# Mutating a minibinder against a DUF6711 protein

The target is a DUF6711 family protein from Pumilibacteraceae.

Target sequence: MDFFKVNGKKIKAPTELTVSPEILDKAERTVDGTMVVDIIGTKRKVDVSWEYLSKEDMTTLTKAIGGDKFAEITYHDNATGSLVTMTGRSEGLTYQPHYDWAKGKIMWKSVSVSFTER

Starting binder sequence: SESERALFRFLRKFLRRNFLPEKEVERFTDEQILDFFESVVDMAILSGNDEAVASAVEFLRSFDPLDEVLRRMSPDRRRRLERVIERLERRRRQ

The predicted pose of the binder on its target:
Amino acid sequence: MDFFKVNGKKIKAPTELTVSPEILDKAERTVDGTMVVDIIGTKRKVDVSWEYLSKEDMTTLTKAIGGDKFAEITYHDNATGSLVTMTGRSEGLTYQPHYDWAKGKIMWKSVSVSFTER
Amino acid sequence: SESERALFRFLRKFLRRNFLPEKEVERFTDEQILDFFESVVDMAILSGNDEAVASAVEFLRSFDPLDEVLRRMSPDRRRRLERVIERLERRRRQ
């Protein structure tokens, strides 16, 4: 949560970052209907969100993701306490415009994006 | 002018439909509405949100008579809106 990069560009520290396992398996039913499951591997899904981003920070994030579906991200893994680098498919960039009445500026709120390991 | 007021009511409708709560849209000045419209369009283009771009183009095309209103607006507002429209049309064609 205190460090984040996309394609080599430092991004504002996320408000929340969640790493979830995605188990790759092969499931079949036998002739008697029993399910047999083989674990092929695991991939990571990283969900990243920001409560608020300035116009500049939002632009930096969006440009770093770019038009490509795959991006290299670096994040702080709370479970290990170390930085992890992963290539993942970026999806679901969402945002809401917001007006900060105290500052008189347009901002972006509830910004989120997901990266699924390649 | 009355036609310019109609355009800003139209822009408020677009923002209310897609991005902002009704209460906030009614509190904004016309200048703030233009700022929001520019920002939302710019981000849709930058983020590659083709559905939002198409929606904005279709919305603008439904405002008759846009060209006439633009000609009668202040030069600054006209220039800003024309720039946004040009960027939208260019992106839509890609």
């Amino acid at each position: 949560m205190d460090f984040f990069k996309v394609n080599g560009k430092k991004i504002k520290a996320p408000t929340e970052l969640t790493v979830s396992p995605e188990i790759l398996d092969k499931a079949e039913r036998t002739v008697d209907g029993t399910m047999v499951v083989d674990i092929i591997g695991t991939k990571r899904k990283v969900d990243v969100s920001w409560e608020y981003l300035s116009k500049e920070d939002m632009t930096t994030l969006t440009k770093a993701i770019g038009g490509d579906k795959f991006a290299e991200i670096t994040y702080h893994d709370n479970a290990t306490g170390s930085l992890v680098t992963m290539t993942g498919r970026s999806e679901g960039l969402t945002y809401q415009p917001h007006y900060d009445w105290a500052k008189g500026k347009i901002m972006w709120k509830s910004v989120s994006v997901s990266f699924t390991e390649r | 002018s009355e036609s310019e007021r109609a355009l800003f009511r139209f822009l408020r409708k677009f923002l209310r439909r897609n991005f902002l709560p009704e209460k906030e849209v009614e509190r904004f000045t016309d200048e703030q509405i233009l700022d929001f419209f520019e920002s939302v369009v710019d981000m849709a283009i930058l983020s590659g949100n083709d559905e939002a771009v198409a929606s904005a183009v279709e919305f603008l095309r439904s405002f008759d008579p846009l060209d006439e209103v633009l000609r009668r607006m202040s030069p600054d507002r006209r220039r800003r809106l024309e720039r946004v429209i040009e960027r939208l049309e260019r992106r839509r064609r890609q």

Every structure and outcome here is computed rather than measured, with designs judged by their predicted interfaces.

## M43I

Can isoleucine replace the methionine at position 43, in the binder's third helix?

Result: M43I scores below the starting sequence, which remains the working design. Both side chains pack against target M58, T62, Y95 and W108, but other contacts disappear: binder F36 with target H98, binder L46 with target T59, and the hydrogen bond from binder S47 to target Y95. The shorter, branched isoleucine may change how the helix sits.

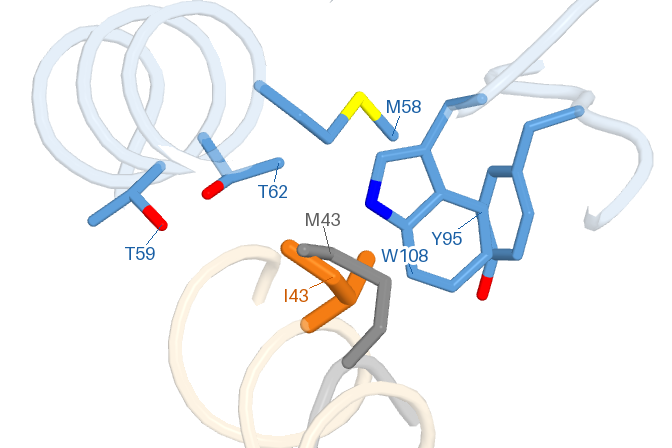
M43I beside target M58, T59, T62, Y95 and W108, with the old side chain gray, the new one orange and the target's residues blue. These views use one predicted model apiece and draw its polar contacts as dashes; the text counts only contacts that most of the models share.

## L20M

What happens with methionine at binder loop position 20?

Result: L20M underperforms in silico. Either residue rests against target P97, and the variant even adds packing from binder Q32 to target Y99 and binder V40 to target W108. The contacts do not explain the decline.

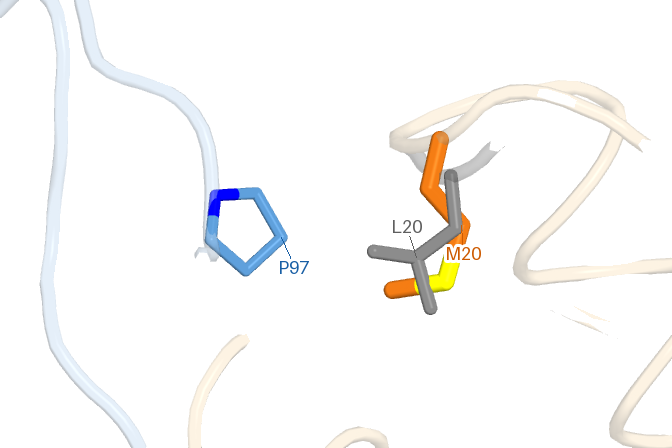
L20M next to target P97.

## F36Y + A44L + S47A

How does helix 3 respond to tyrosine at 36, leucine at 44 and alanine at 47?

Result: The modelled interface deteriorates sharply. Binder Y36 hydrogen-bonds to the backbone of target H98 and M107 and reaches W108, but gives up phenylalanine's packing against H98 and Y99. Binder L44 finds no lasting partner, and A47 lacks the hydroxyl that bonded to target Y95. Contacts also shift around target P97 and W101, so the cost cannot be assigned to one mutation.

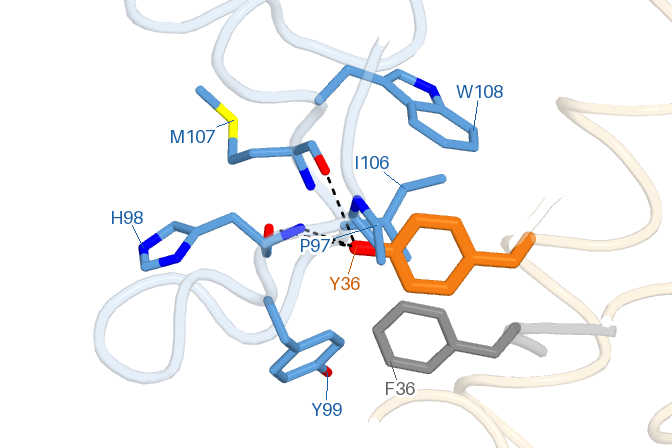
F36Y among target P97, H98, Y99, I106, M107 and W108.

## F36I + M43L + L46Y

What if helix 3 loses a ring at 36, gains one at 46 and takes leucine at 43?

Result: This variant scores far below the working design, and its position on the target is uncertain. The original residues cover much of the site, from target P97 and I106 to T59 and K63. Reshaping all three may disturb too much packing at once.

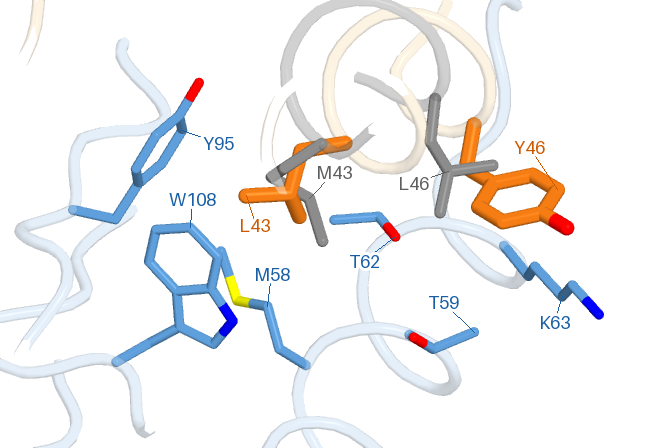
M43L and L46Y with target M58, T59, T62, K63, Y95 and W108.

## V40Y

How does a large aromatic side chain fare at position 40 of helix 3?

Result: V40Y underperforms heavily in silico. Valine sits against target P97, whereas tyrosine makes no consistent target contact. Binder F19 and S39 pick up target W108, but the hydrogen bond to target Y95 and packing against H98 and T59 are lost. The ring is probably too bulky for this spot.

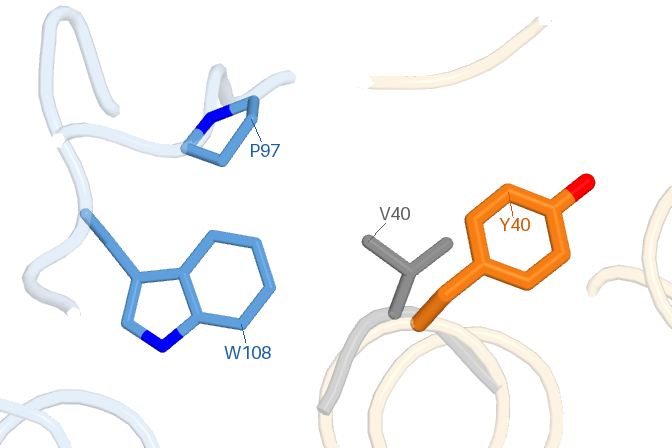
V40Y near target P97 and W108.

## F19L + L46I + S47K

What comes of leucine in the binder's loop, together with isoleucine and lysine in helix 3?

Result: The variant falls far below the working design and has no reliable predicted placement. Previously, binder F19 meets target P97, binder L46 lies against target T59, T62 and K63, and binder S47 bonds to target Y95. A long, charged lysine may be a poor substitute for serine, though its effect is not isolated.

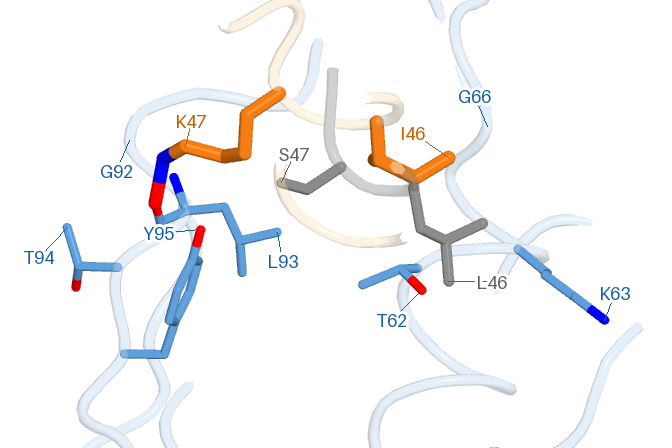
L46I and S47K with target residues including T62, K63, L93 and Y95.

## V40I

Does one extra carbon at binder position 40 make a difference?

Result: V40I outperforms the starting sequence in silico and becomes the working design. Isoleucine keeps valine's partner, target P97. Taken with V40Y, this suggests that a slightly larger aliphatic side chain fits the proline ring more snugly, while tyrosine overshoots.

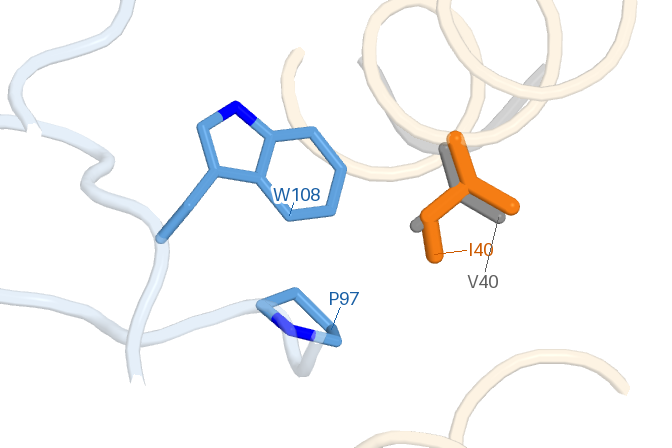
V40I alongside target P97 and W108.

## L20I + D35E

What about isoleucine at loop position 20 and a longer acidic side chain in helix 3?

Result: The modelled interface improves, and both mutations join V40I in the working design. Binder I20 stays on target P97, while binder E35 packs against target I106, which aspartate only grazes. Elsewhere, binder E24 gains packing and a hydrogen bond with target W101, and binder F19 leaves target P97. Either mutation, or both, could be responsible.

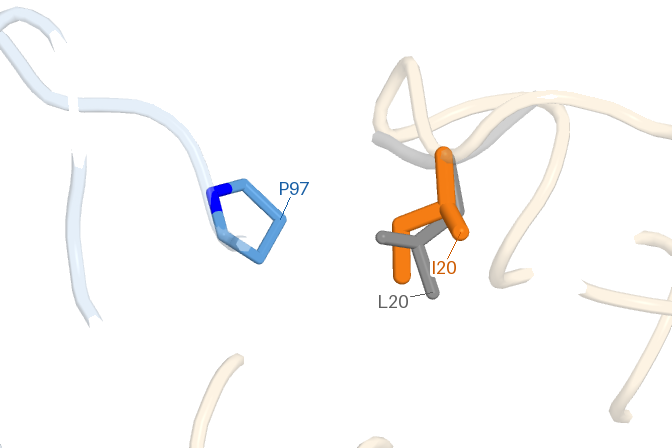
L20I beside target P97.

## E24V

Can valine take over from glutamate in the binder's second helix?

Result: E24V scores far below the working design. Valine still touches target W101 but cannot accept a hydrogen bond from its indole NH. That loss may contribute, as may valine's weaker preference for helices.

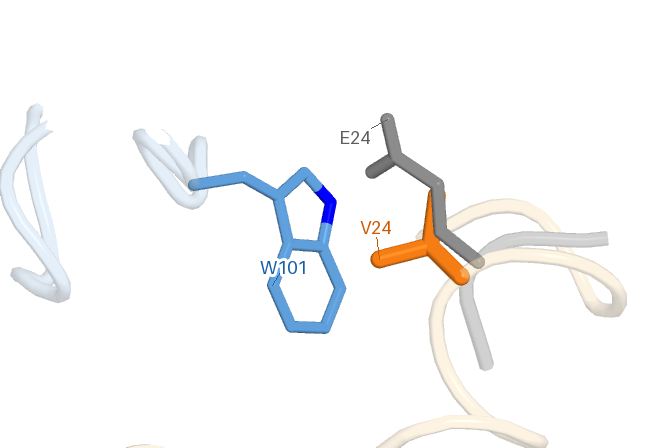
E24V next to target W101.

## E35D + F36M + S39T

What if helix 3 returns to aspartate at 35 while taking methionine at 36 and threonine at 39?

Result: This combination scores above the working design and replaces it. Binder S39 touches only target I106, whereas threonine also packs against target K55 and W108 and hydrogen-bonds to K55. Meanwhile, binder D35 only brushes target I106, and binder M36 keeps that partner but drops target P97, H98 and Y99. Threonine's pairing of a hydroxyl with a methyl plausibly suits this partly polar patch, although no variant tests it alone.

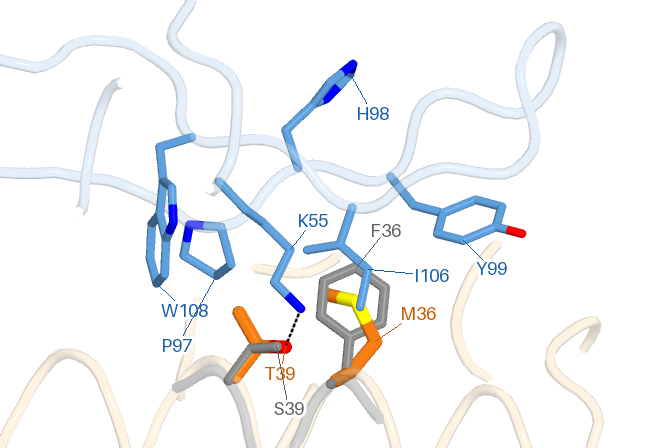
F36M and S39T with target K55, P97, H98, Y99, I106 and W108.

## N18V + T39D

How do valine in helix 1 and an aspartate facing target K55 perform together?

Result: The modelled interface deteriorates substantially. Binder position 18 only skims target P97 either way. Binder D39 forms a salt bridge with target K55 but loses I106 and W108. Binder I20 also leaves target P97, while binder F19 and N49 gain contacts. The charge pair may not repay the lost hydrophobic packing, though N18V could share the blame.

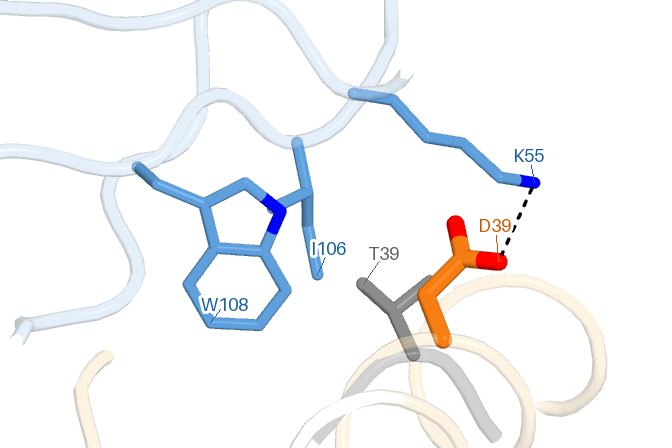
T39D among target K55, I106 and W108.

## M43I in the updated design

How does isoleucine at binder position 43 fare now that its neighbors have changed?

Result: M43I underperforms by a wide margin in silico. Methionine nestles among target M58, T62, Y95 and W108, while the variant cannot be placed with confidence. Declines in both backgrounds suggest that this pocket favors methionine's reach and flexibility.

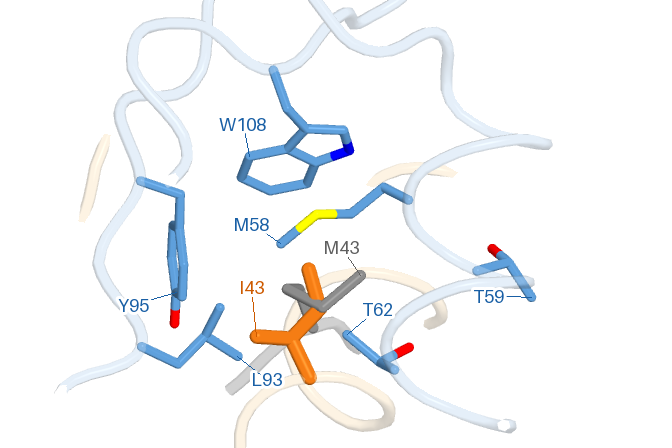
M43I with target M58, T59, T62, L93, Y95 and W108.

## V25A

What does trimming valine to alanine do in the binder's second helix?

Result: V25A scores far below the working design. Neither residue consistently touches the target, yet binder I20 loses its contact with target P97. Valine may support the nearby loop from within the binder, but the interface contacts cannot establish this.

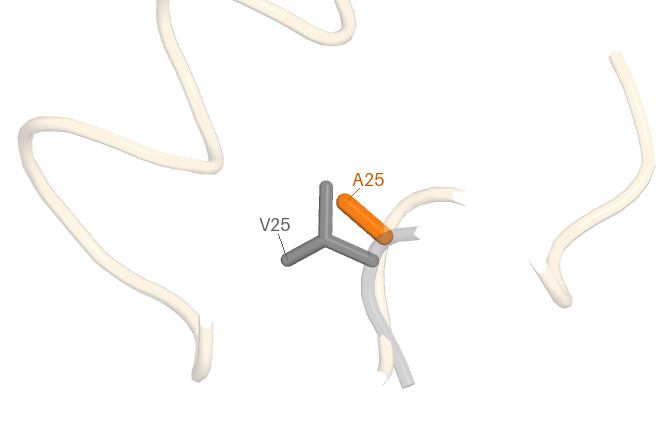
V25A, with no target residue near enough to draw.

## R27W

Can tryptophan stand in for arginine at position 27 of helix 2?

Result: The modelled interface deteriorates severely, leaving no dependable binding arrangement. Binder R27 lies against target W101, and a rigid indole may be unable to follow that surface as the flexible arginine does.

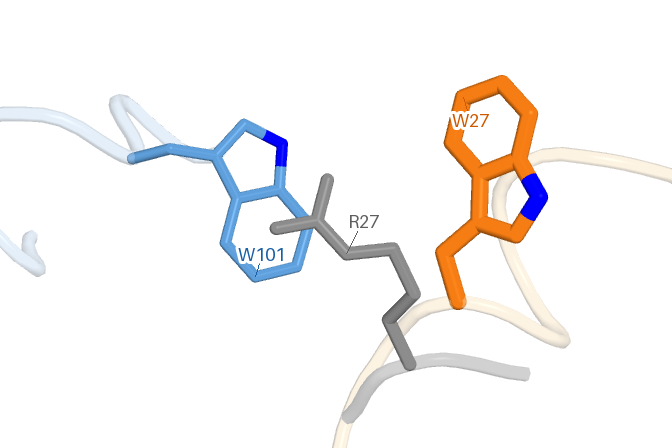
R27W beside target W101.

## E24M + M43F + L46Y

What follows from methionine in helix 2 and two aromatic residues in helix 3?

Result: The variant greatly underperforms in silico, and its new contacts are uncertain. It alters the binder residues facing target W101, the pocket around M58 and Y95, and the surface at T62 and K63. The rings may crowd the interface, but the mutations' effects cannot be separated.

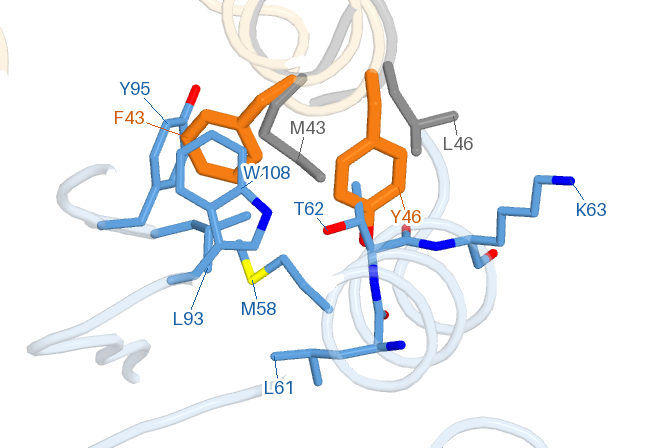
L46Y and M43F, overlaid on the earlier design's pose, with target M58, L61, T62, K63, L93, Y95 and W108.

## S47F

How does phenylalanine compare with serine at position 47 of helix 3?

Result: S47F scores far below the working design, with no clear placement on the target. Phenylalanine cannot make serine's hydrogen bond to target Y95 and needs much more room. Every variant that replaces this serine fares poorly, consistent with a role for its hydroxyl.

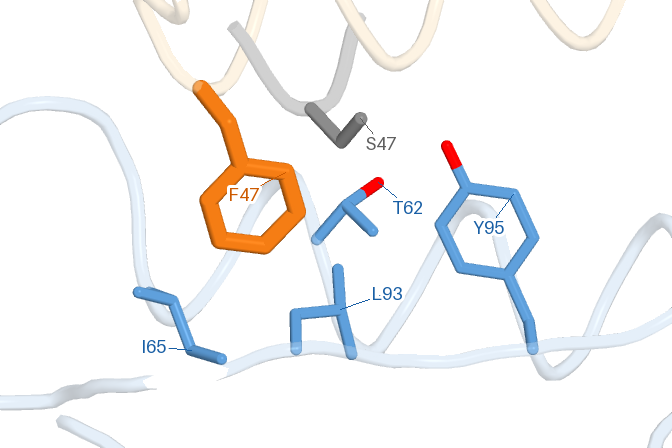
S47F near target T62, I65, L93 and Y95.

## L20I + F36M + S39T + V40I

The best design overall carries these four mutations, with position 35 back at its original aspartate. It scores far above the starting binder, and its interface is predicted with confidence.

Final binder sequence: SESERALFRFLRKFLRRNFIPEKEVERFTDEQILDMFETIVDMAILSGNDEAVASAVEFLRSFDPLDEVLRRMSPDRRRRLERVIERLERRRRQ

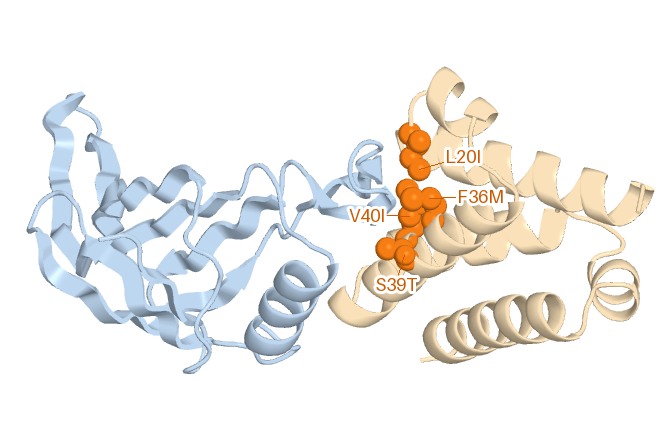
The whole final complex, with the target pale blue, the binder pale orange and side chains that differ from the start as orange spheres.

## What this target wants from a binder

The predictions favor an interface carried mainly by the binder's third helix. Flexible M43 fills the pocket formed by target M58, T62, Y95 and W108, and binder L46 covers target T59, T62 and K63. Small hydroxyl-bearing residues flank that pocket: binder S47 bonds to target Y95, and binder T39 bonds to target K55 while packing against I106 and W108. Binder M36 adds hydrophobic contact with target I106.

Around target P97, the models favor medium-sized aliphatic side chains, with isoleucine at binder positions 20 and 40. Binder E24, R27 and F28 pack around target W101, while target Y99 receives packing from binder F28 and a hydrogen bond from binder Q32. The E24 hydrogen bond is absent from the final model, so it is probably not essential.

The predictions disfavor the bulky aromatics tried at binder positions 27, 40 and 47, along with isoleucine at 43 and valine at 24. They also caution, less directly, against trading packing for a salt bridge at 39. Binder V25 appears worth keeping even without a lasting target contact of its own.